User: A glutamate sits in an acidic loop of the target, a DinB family protein from Bacteroidota, with a tryptophan close by on either side. How do substitutions change an antibody Fv modelled against this site?

Target: MTDLKLIIEQLQNNKTTFESLLDGIDDDMKLWKPDPESWCMLEILCHLVDEERLDFRFRAKFILEKPGVIPPPFNPLNWVTEHRYMDQDFEIKRIEFSKERADSLNWLKSLNTPDWNLFFTHPKLGKMTAGYYINNWLAHDYLHIKQIIKRKFDYLKFKSGHNLDYAGTW

Starting Fv: VH: EVQLVESGGGLVQPGGSLRLSCAASGFDLTYYNIHWVRQAPGKGLEWVASINPGIGRTSYADSVKGRFTISADTSKNTAYLQMNSLRAEDTAVYYCARNRVGYYFDDDDTIYYWGQGTLVTVSS VL: DIQMTQSPSSLSASVGDRVTITCRASQSVYNYVAWYQQKPGKAPKLLIYSANFLQSGVPSRFSGSRSGTDFTLTISSLQPEDFATYYCQQLSIGSWTFGQGTKVEIK

Predicted starting complex, target first:
């Protein structure tokens, strides 16, 4: 079951949360990685913008407007290179995220009794409903909020040089 | 619970072939690099090959290029190492290991996790 | 290729001793060095990553440090369970390189 009002409320709350978490980031921290394969704060932010624009909003809207049609394929893992994440400006991307989420919220609020059971059949994943994408959109927010907080924690450990176990473990 | 289980090792003659499997559970292989690292009896660790299943990127040590092929089947959550034209110096315990690609954020606390290994013996 | 030169190849020590193992990278690898402990018949166990980040569940007597291209693993007070072989590792995308290993034996 998809509760559109709840999802809109939570996506709005999460917009504020992301904005707060991404504000005042130390210049060195924006590009810092705990490991060569990990994402820095800039990469996470760029990914949030692209997922908003090219995945969740796009695909939910696509299913509602063109049910049964398979949307264009994509691979978000390739975007790091294809969209040159490490070359992007952090402050410009913060503004872009806030705008994209505002556009998403306006779109969701414009919906009149949408049929969340509309779907397409993914070649690998099977039946993909509009409701599935909307709920996974909210889940995706929470997973990336966790990731941002973990990057901040790791950077504190790196910069301070302290063992942080007194505070607890993840 | 995160697990990596290697299988497919055994005794093979020089020039022969084997296919190793690395079955993953407790995490989605799509969001992790998988590596094969080998250890000859009484010797140190030697990296063999890596794959990023999410984008299909592969890389190989010079000692195995052209002979070994790493692959992954994300629908089976399993990576593979196809070993052809085997030589005596390929005799080793073969470990698979993983590290997180930056997209993934379901945090198991171990950034470089290793399986228990499977023995490959290349002998006449 | 990046080479990791690990020393010593072996050492003998007593319980309670301070043990220091070093690796030198042939070129800059930033902080991207890990340290592993390996016991006979077992897979390597991660101790340290990012040069000086202690892996969760690893005792605080283990520590790592970096000075330029020189990396050090220190065991502040050796315990009976610490007799093992230790490896450093540099971590670049698509290429891993290990030190030759250091066997820590009971004196």
């Amino acid at each position: 079951m998809t509760d559109l009002k709840l999802i809109i409320e939570q996506l709005q709350n999460n917009k504020t949360t992301f904005e707060s978490l991404l504000d005042g980031i130390d210049d060195d921290m924006k590009l810092w990685k705990p490991d060569p394969e990990s994402w820095c704060m800039l990469e996470i932010l760029c990914h949030l913008v692209d997922e908003e624009r090219l995945d969740f909003r796009f695909r939910a809207k696509f299913i509602l407007e063109k049910p049964g049609v398979i949307p264009p394929p994509f691979n978000p893992l390739n975007w790091v290179t294809e969209h040159r994440y490490m070359d992007q400006d952090f402050e410009i991307k913060r503004i872009e995220f806030s705008k994209e989420r505002a556009d998403s919220l306006n779109w969701l609020k414009s919906l009149n009794t949408p049929d969340w059971n509309l779907f397409f059949t993914h070649p690998k994943l099977g039946k993909m409903t509009a409701g599935y994408y909307i709920n996974n959109w909210l889940a995706h927010d929470y997973l990336h909020i966790k990731q941002i907080i973990k990057r901040k924690f790791d950077y504190l450990k790196f910069k301070s040089g302290h063992n942080l176990d007194y505070a607890g473990t993840w | 619970e995160v697990q990596l289980v290697e299988s497919g090792g055994g005794l093979v003659q020089p020039g022969g072939s084997l296919r190793l499997s690395c079955a993953a559970s407790g995490f989605d292989l799509t969001y992790y690099n998988i590596h094969w690292v080998r250890q000859a009896p009484g010797k140190g660790l030697e990296w063999v090959a890596s794959i990023n299943p999410g984008i299909g990127r592969t890389s190989y040590a010079d000692s195995v290029k052209g002979r070994f092929t790493i692959s992954a089947d994300t629908s089976k959550n399993t990576a593979y190492l196809q070993m052809n034209s085997l030589r005596a110096e390929d005799t080793a315990v073969y470990y698979c290991a993983r590290n997180r690609v930056g997209y993934y954020f379901d945090d198991d606390d171990t950034i470089y996790y290793w399986g228990q290994g499977t023995l490959v013996t290349v002998s006449s | 290729d990046i080479q990791m030169t690990q020393s010593p190849s072996s050492l003998s020590a007593s319980v309670g001793d301070r043990v220091t193992i070093t690796c030198r990278a042939s070129q800059s690898v930033y902080n991207y060095v890990a340290w592993y402990q390996q016991k006979p018949g077992k897979a390597p166990k991660l101790l340290i990553y990012s040069a000086n980040f202690l892996q969760s569940g690893v005792p605080s007597r283990f520590s790592g440090s970096r000075s330029g291209t020189d990396f050090t693993l220190t065991i502040s007070s050796l315990q009976p369970e610490d007799f093992a072989t230790y490896y450093c590792q540099q971590l670049s995308i698509g290429s891993w390189t290990f030190g030759q290993g250091t066997k820590v034996e009971i004196k």

Reply: All structures and binding effects here are computed predictions, with no measurements behind them. Numbering is sequential along each chain; antibody residues carry VH or VL, and the others belong to the target.

User: What happens with VH Val101 to Thr and VL Tyr49 to Phe?

Reply: The pair is predicted to weaken binding greatly. VH Val101, in CDR-H3, only grazes Glu37, as framework VL Tyr49 does Lys157. The candidate has no reliable pose, and such faint contacts do not explain why.

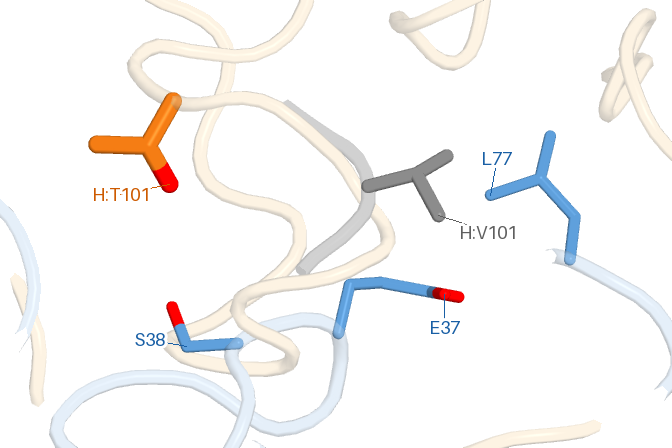
VH Val101 to Thr on the starting pose near Glu37, Ser38 and Leu77, with old side chains gray, new ones orange and target residues blue. Each close-up shows one of several predicted models, with close polar atoms joined by dashes; some don't hold up in repeat predictions, and the text doesn't count them.

User: And VH Thr30 to Glu with VH Gly54 to Asp?

Reply: The modelled interaction gets much weaker, with no dependable pose. VH Thr30 originally brushes Leu77, while the backbone of VH Gly54 in CDR-H2 hydrogen-bonds to Asn75. A side chain might crowd that close approach, or the added charges may suit the leucine's surroundings poorly.

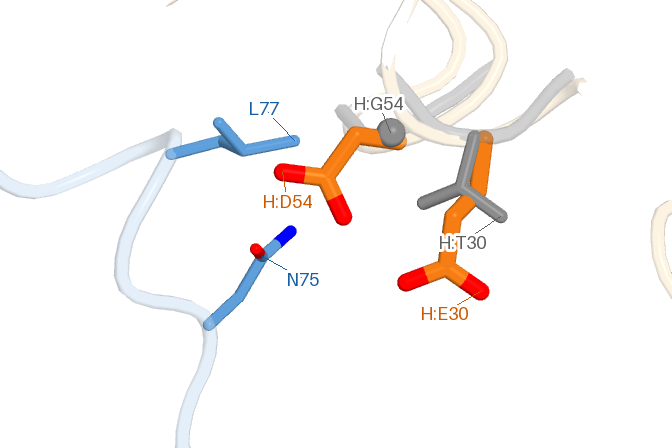
VH Gly54 to Asp and VH Thr30 to Glu on the starting pose, beside Asn75 and Leu77.

User: How about VH Asn99 to Ser and VL Tyr30 to Leu?

Reply: This candidate scores far below the start and cannot be placed with confidence. VH Asn99 lies at the edge of Asp35 and Glu37, and VL Tyr30 skims Trp32 and Phe158. Losing an aromatic ring beside two others could matter, though neither substitution is isolated.

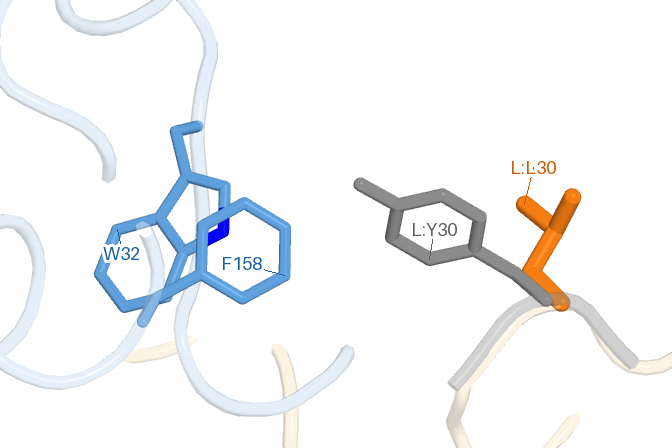
VL Tyr30 to Leu on the starting pose, near Trp32 and Phe158.

User: What about VH Phe105 to Trp with VL Tyr30 to Val?

Reply: It is expected to be a much weaker binder, again with an uncertain pose. VH Phe105 starts against Leu143, His144 and Gln147, where tryptophan may be too bulky. Valine also removes the VL Tyr30 ring.

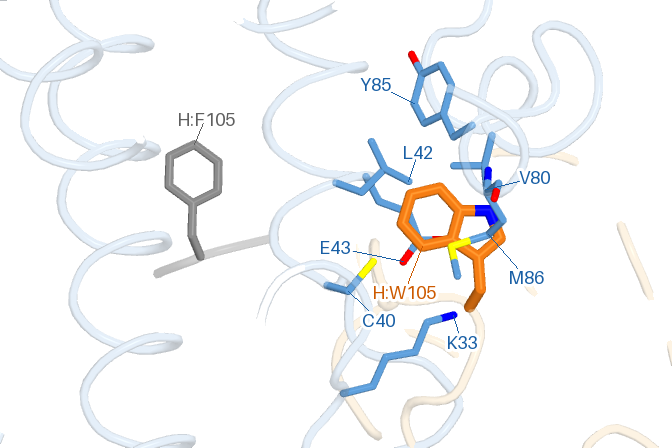
VH Phe105 to Trp on the starting pose, with target residues including Lys33, Leu42 and Tyr85.

User: Suppose we take VH Gly102 to His and VL Leu91 to His?

Reply: The predicted effect is strongly negative, and no convincing pose emerges. The VH Gly102 backbone hydrogen-bonds to the Glu37 backbone and to Gln147, while VL Leu91 rests on Pro36. Histidine may crowd the first site and be too polar for the second.

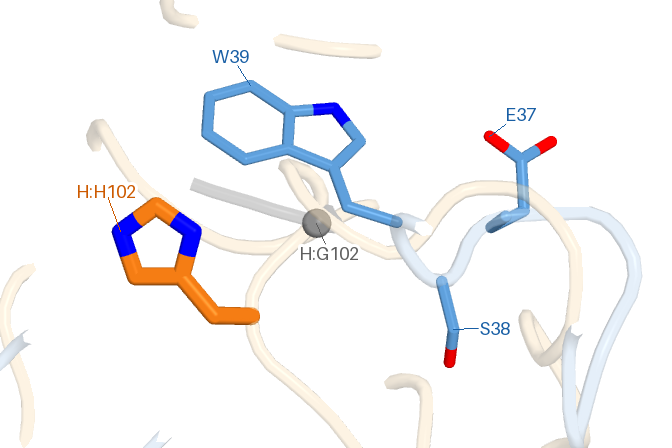
VH Gly102 to His on the starting pose, beside Glu37, Ser38 and Trp39.

User: What do VH Tyr103 to Asn and VH Asp107 to Trp do?

Reply: They are predicted to weaken binding sharply, leaving the pose unresolved. VH Tyr103 normally nestles against Trp39, His47 and Leu77, a surface that a small amide probably cannot cover. VH Asp107 makes only glancing contact with Lys146.

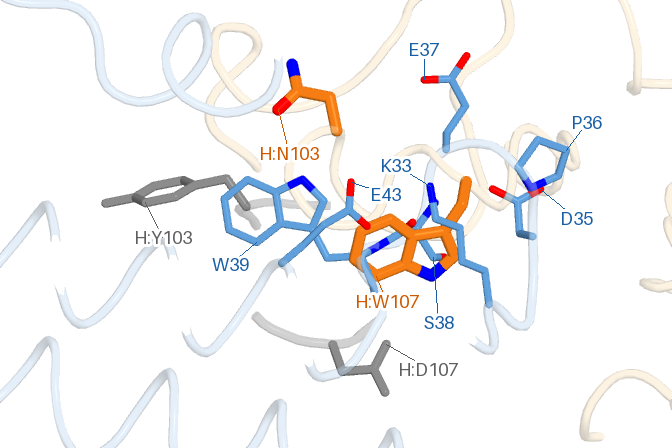
VH Asp107 to Trp and VH Tyr103 to Asn on the starting pose, with Asp35, Glu37 and Trp39.

User: And VH Ile111 to Asn with VL Asn31 to Leu?

Reply: The modelled interaction gets stronger, making this the current lead. VH Asn111 gives up isoleucine's packing on Asp35, while VL Leu31 keeps the contact with Phe158. Removing a greasy group from an acid and placing one against a ring both plausibly help. VL Tyr30 gains a hydrogen bond to Trp32, VL Tyr32 gains one to the Lys33 backbone, and VL Ile93 reaches Pro36.

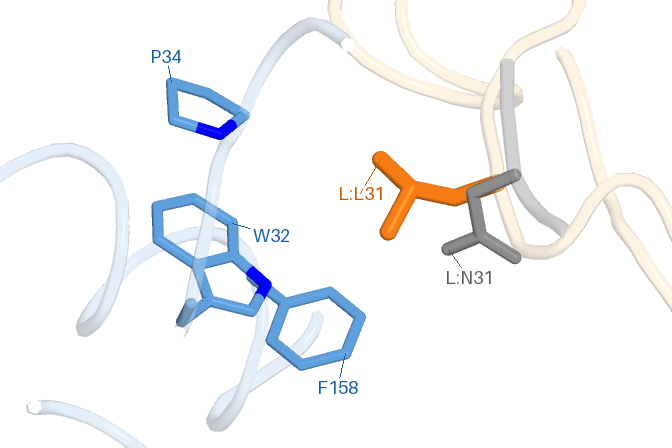
VL Asn31 to Leu beside Trp32, Pro34 and Phe158.

User: From there, what about VL Tyr30 to Leu and VL Phe53 to Met?

Reply: That scores below the current lead. VL Leu30 loses both the packing and the hydrogen bond with Trp32, and the VL Tyr32 bond to Lys33 goes too. VL Met53 retains Asp154, Lys157 and Phe158 and adds Trp32, so the missing tyrosine seems the likelier cost, despite new hydrogen bonds elsewhere.

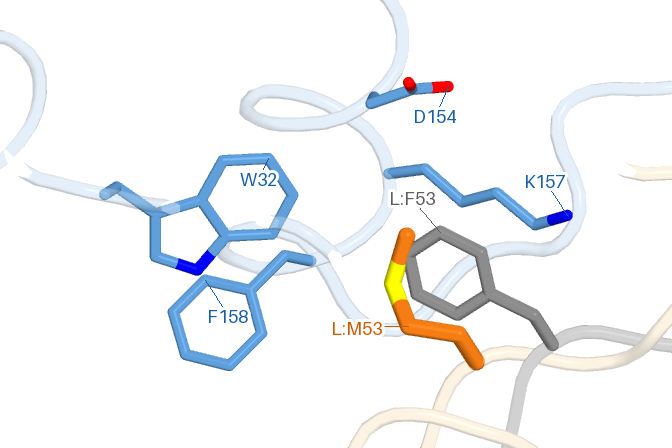
VL Phe53 to Met among Trp32, Asp154, Lys157 and Phe158.

User: How do VH Asn33 to Arg and VH Asn99 to Lys fare?

Reply: Together they are predicted to strengthen binding, and the candidate becomes the current lead. In CDR-H1, VH Arg33 replaces a hydrogen bond to Glu37 with packing and a salt bridge. VH Lys99 turns a marginal contact into packing and a salt bridge with Asp35. Matching both acids apparently outweighs the lost hydrogen bonds from VH Tyr112 to Asp35 and VL Tyr30 to Trp32.

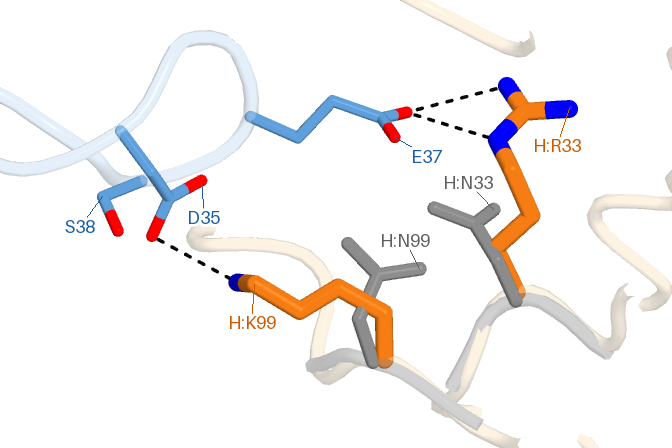
VH Asn99 to Lys and VH Asn33 to Arg facing Asp35, Glu37 and Ser38.

User: What follows from VH Arg33 to Leu and VL Tyr30 to Phe?

Reply: A far weaker binder is expected. VH Leu33 hardly reaches Glu37 and cannot form the salt bridge, although VH Arg57 picks one up. VL Phe30 still lies against Trp32 and Phe158, but VL Phe53, VL Leu91 and VL Ile93 each lose a contact. Losing the arginine looks more costly, though the tyrosine hydroxyl may also count.

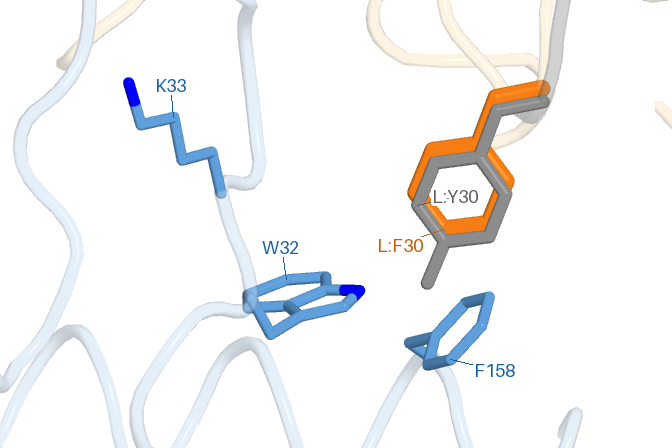
VL Tyr30 to Phe near Trp32, Lys33 and Phe158.

User: And VH Asn52 to Ser with VH Ile55 to Leu?

Reply: Predicted binding is about unchanged, so the current lead stays. Neither residue at VH 52 makes a lasting contact. VH Leu55 keeps Leu77 but lets go of Asn78, suggesting that either hydrophobic side chain can serve.

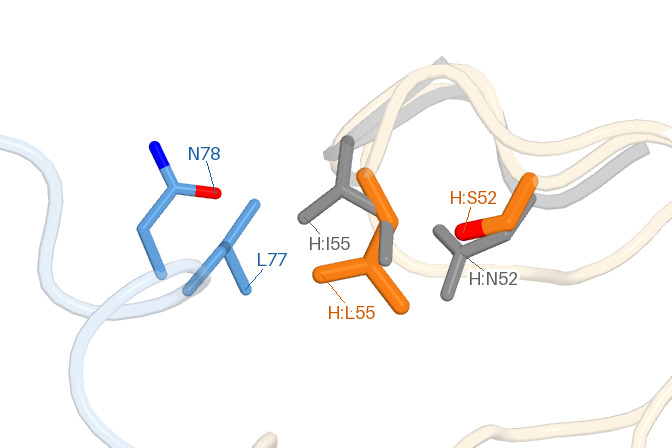
VH Ile55 to Leu and VH Asn52 to Ser near Leu77 and Asn78.

User: What about VH Arg100 to Gly and VH Thr110 to Ser?

Reply: The predicted effect is positive, and this becomes the current lead. Neither CDR-H3 position holds the target steadily before or after, and VH Phe105 loses Gln147, so direct contacts do not explain the gain. VH Arg100 sits near Arg151 in several earlier models, so relief of charge repulsion is one possibility.

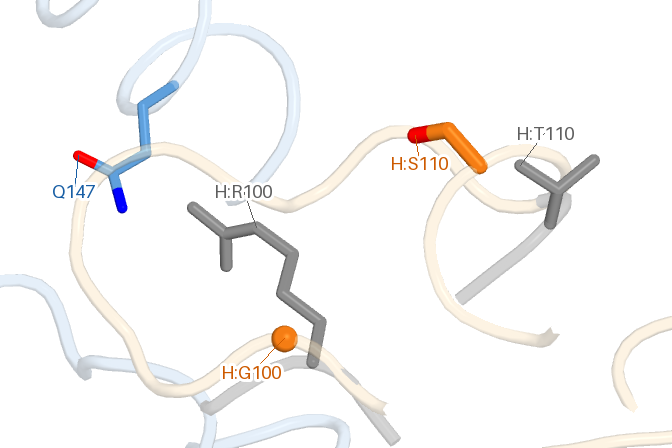
VH Arg100 to Gly and VH Thr110 to Ser, with Gln147.

User: How does VH Pro53 to Thr with VH Ile55 to Leu compare?

Reply: It scores roughly level with the current lead and is not carried forward. VH 53 has no persistent target contact as either residue, and VH Leu55 covers Leu77 and Asn78 as isoleucine does.

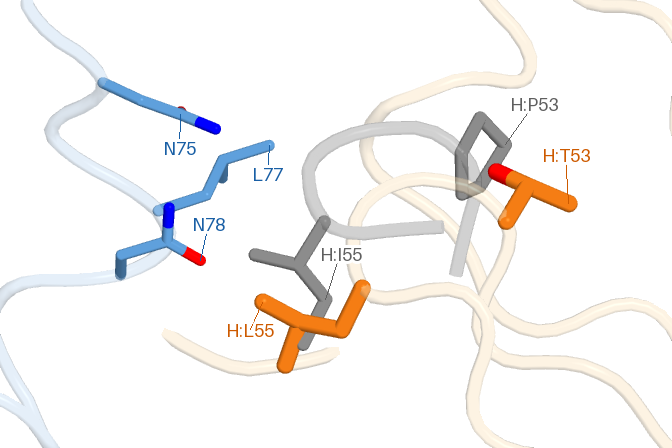
VH Ile55 to Leu and VH Pro53 to Thr near Asn75, Leu77 and Asn78.

User: And VH Gly56 to Ser with VL Ser92 to Leu?

Reply: The modelled interaction gets far weaker. VH 56 makes no steady contact either way. In CDR-L3, VL Ser92 grazes Pro36 and Glu37, and leucine grazes only Pro36. Nearby, VL Leu91 loses Pro36 and VL Leu31 loses Trp32 and Pro34. New VH contacts with Asp35 and His140 apparently fail to compensate.

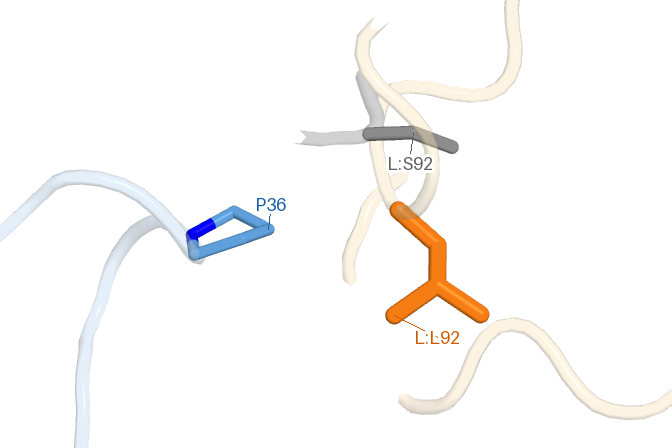
VL Ser92 to Leu beside Pro36.

User: What about VH Ile55 to Leu with VL Ser92 to Leu?

Reply: This pair is predicted to weaken binding substantially. VH Leu55 preserves the contacts with Leu77 and Asn78, while VL Leu92 again only skims Pro36 and the same VL packing disappears. Since VH Leu55 appears in two neutral candidates, VL Leu92 is the probable cause, perhaps because its bulk shifts the neighboring loops.

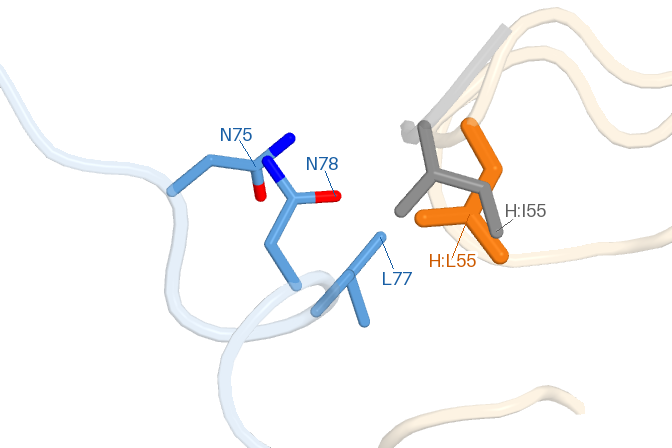
VH Ile55 to Leu near Asn75, Leu77 and Asn78.

User: Which design comes out best overall?

Reply: The current lead, which is expected to be a much stronger binder than the start and has a confidently modelled interface. It carries VH Asn33 to Arg, VH Asn99 to Lys, VH Arg100 to Gly, VH Thr110 to Ser, VH Ile111 to Asn and VL Asn31 to Leu.

Final Fv: VH: EVQLVESGGGLVQPGGSLRLSCAASGFDLTYYRIHWVRQAPGKGLEWVASINPGIGRTSYADSVKGRFTISADTSKNTAYLQMNSLRAEDTAVYYCARKGVGYYFDDDDSNYYWGQGTLVTVSS VL: DIQMTQSPSSLSASVGDRVTITCRASQSVYLYVAWYQQKPGKAPKLLIYSANFLQSGVPSRFSGSRSGTDFTLTISSLQPEDFATYYCQQLSIGSWTFGQGTKVEIK

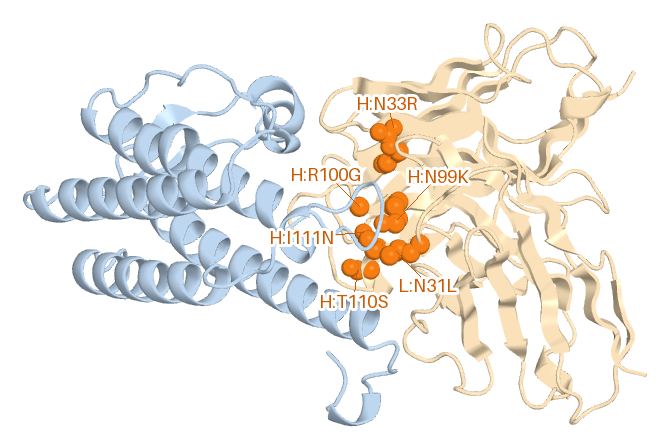
The final complex, with the target pale blue, the binder pale orange and side chains that differ from the start as orange spheres.

User: So what does this target want from a binder?

Reply: The predictions favor long, positive side chains at VH 33 and VH 99 to pair with Glu37 and Asp35, while VH Asp106 meets Arg151. They favor aromatic and hydrophobic cover for Trp32, Pro34 and Phe158, shared among VL Tyr30, VL Leu31, VL Tyr32 and VL Phe53, with VL Leu91 and VL Ile93 on Pro36. VH Tyr103 covers Trp39 and Leu77, and VH 55 accepts isoleucine or leucine.

Because the substitutions come in pairs, individual preferences remain inferences. The models argue for keeping glycine at VH 54 and VH 102, where the backbone makes hydrogen bonds, and against bulk at VL 92, losing the ring at VL 30 or VH 103, and placing greasy side chains against the loop's two acids.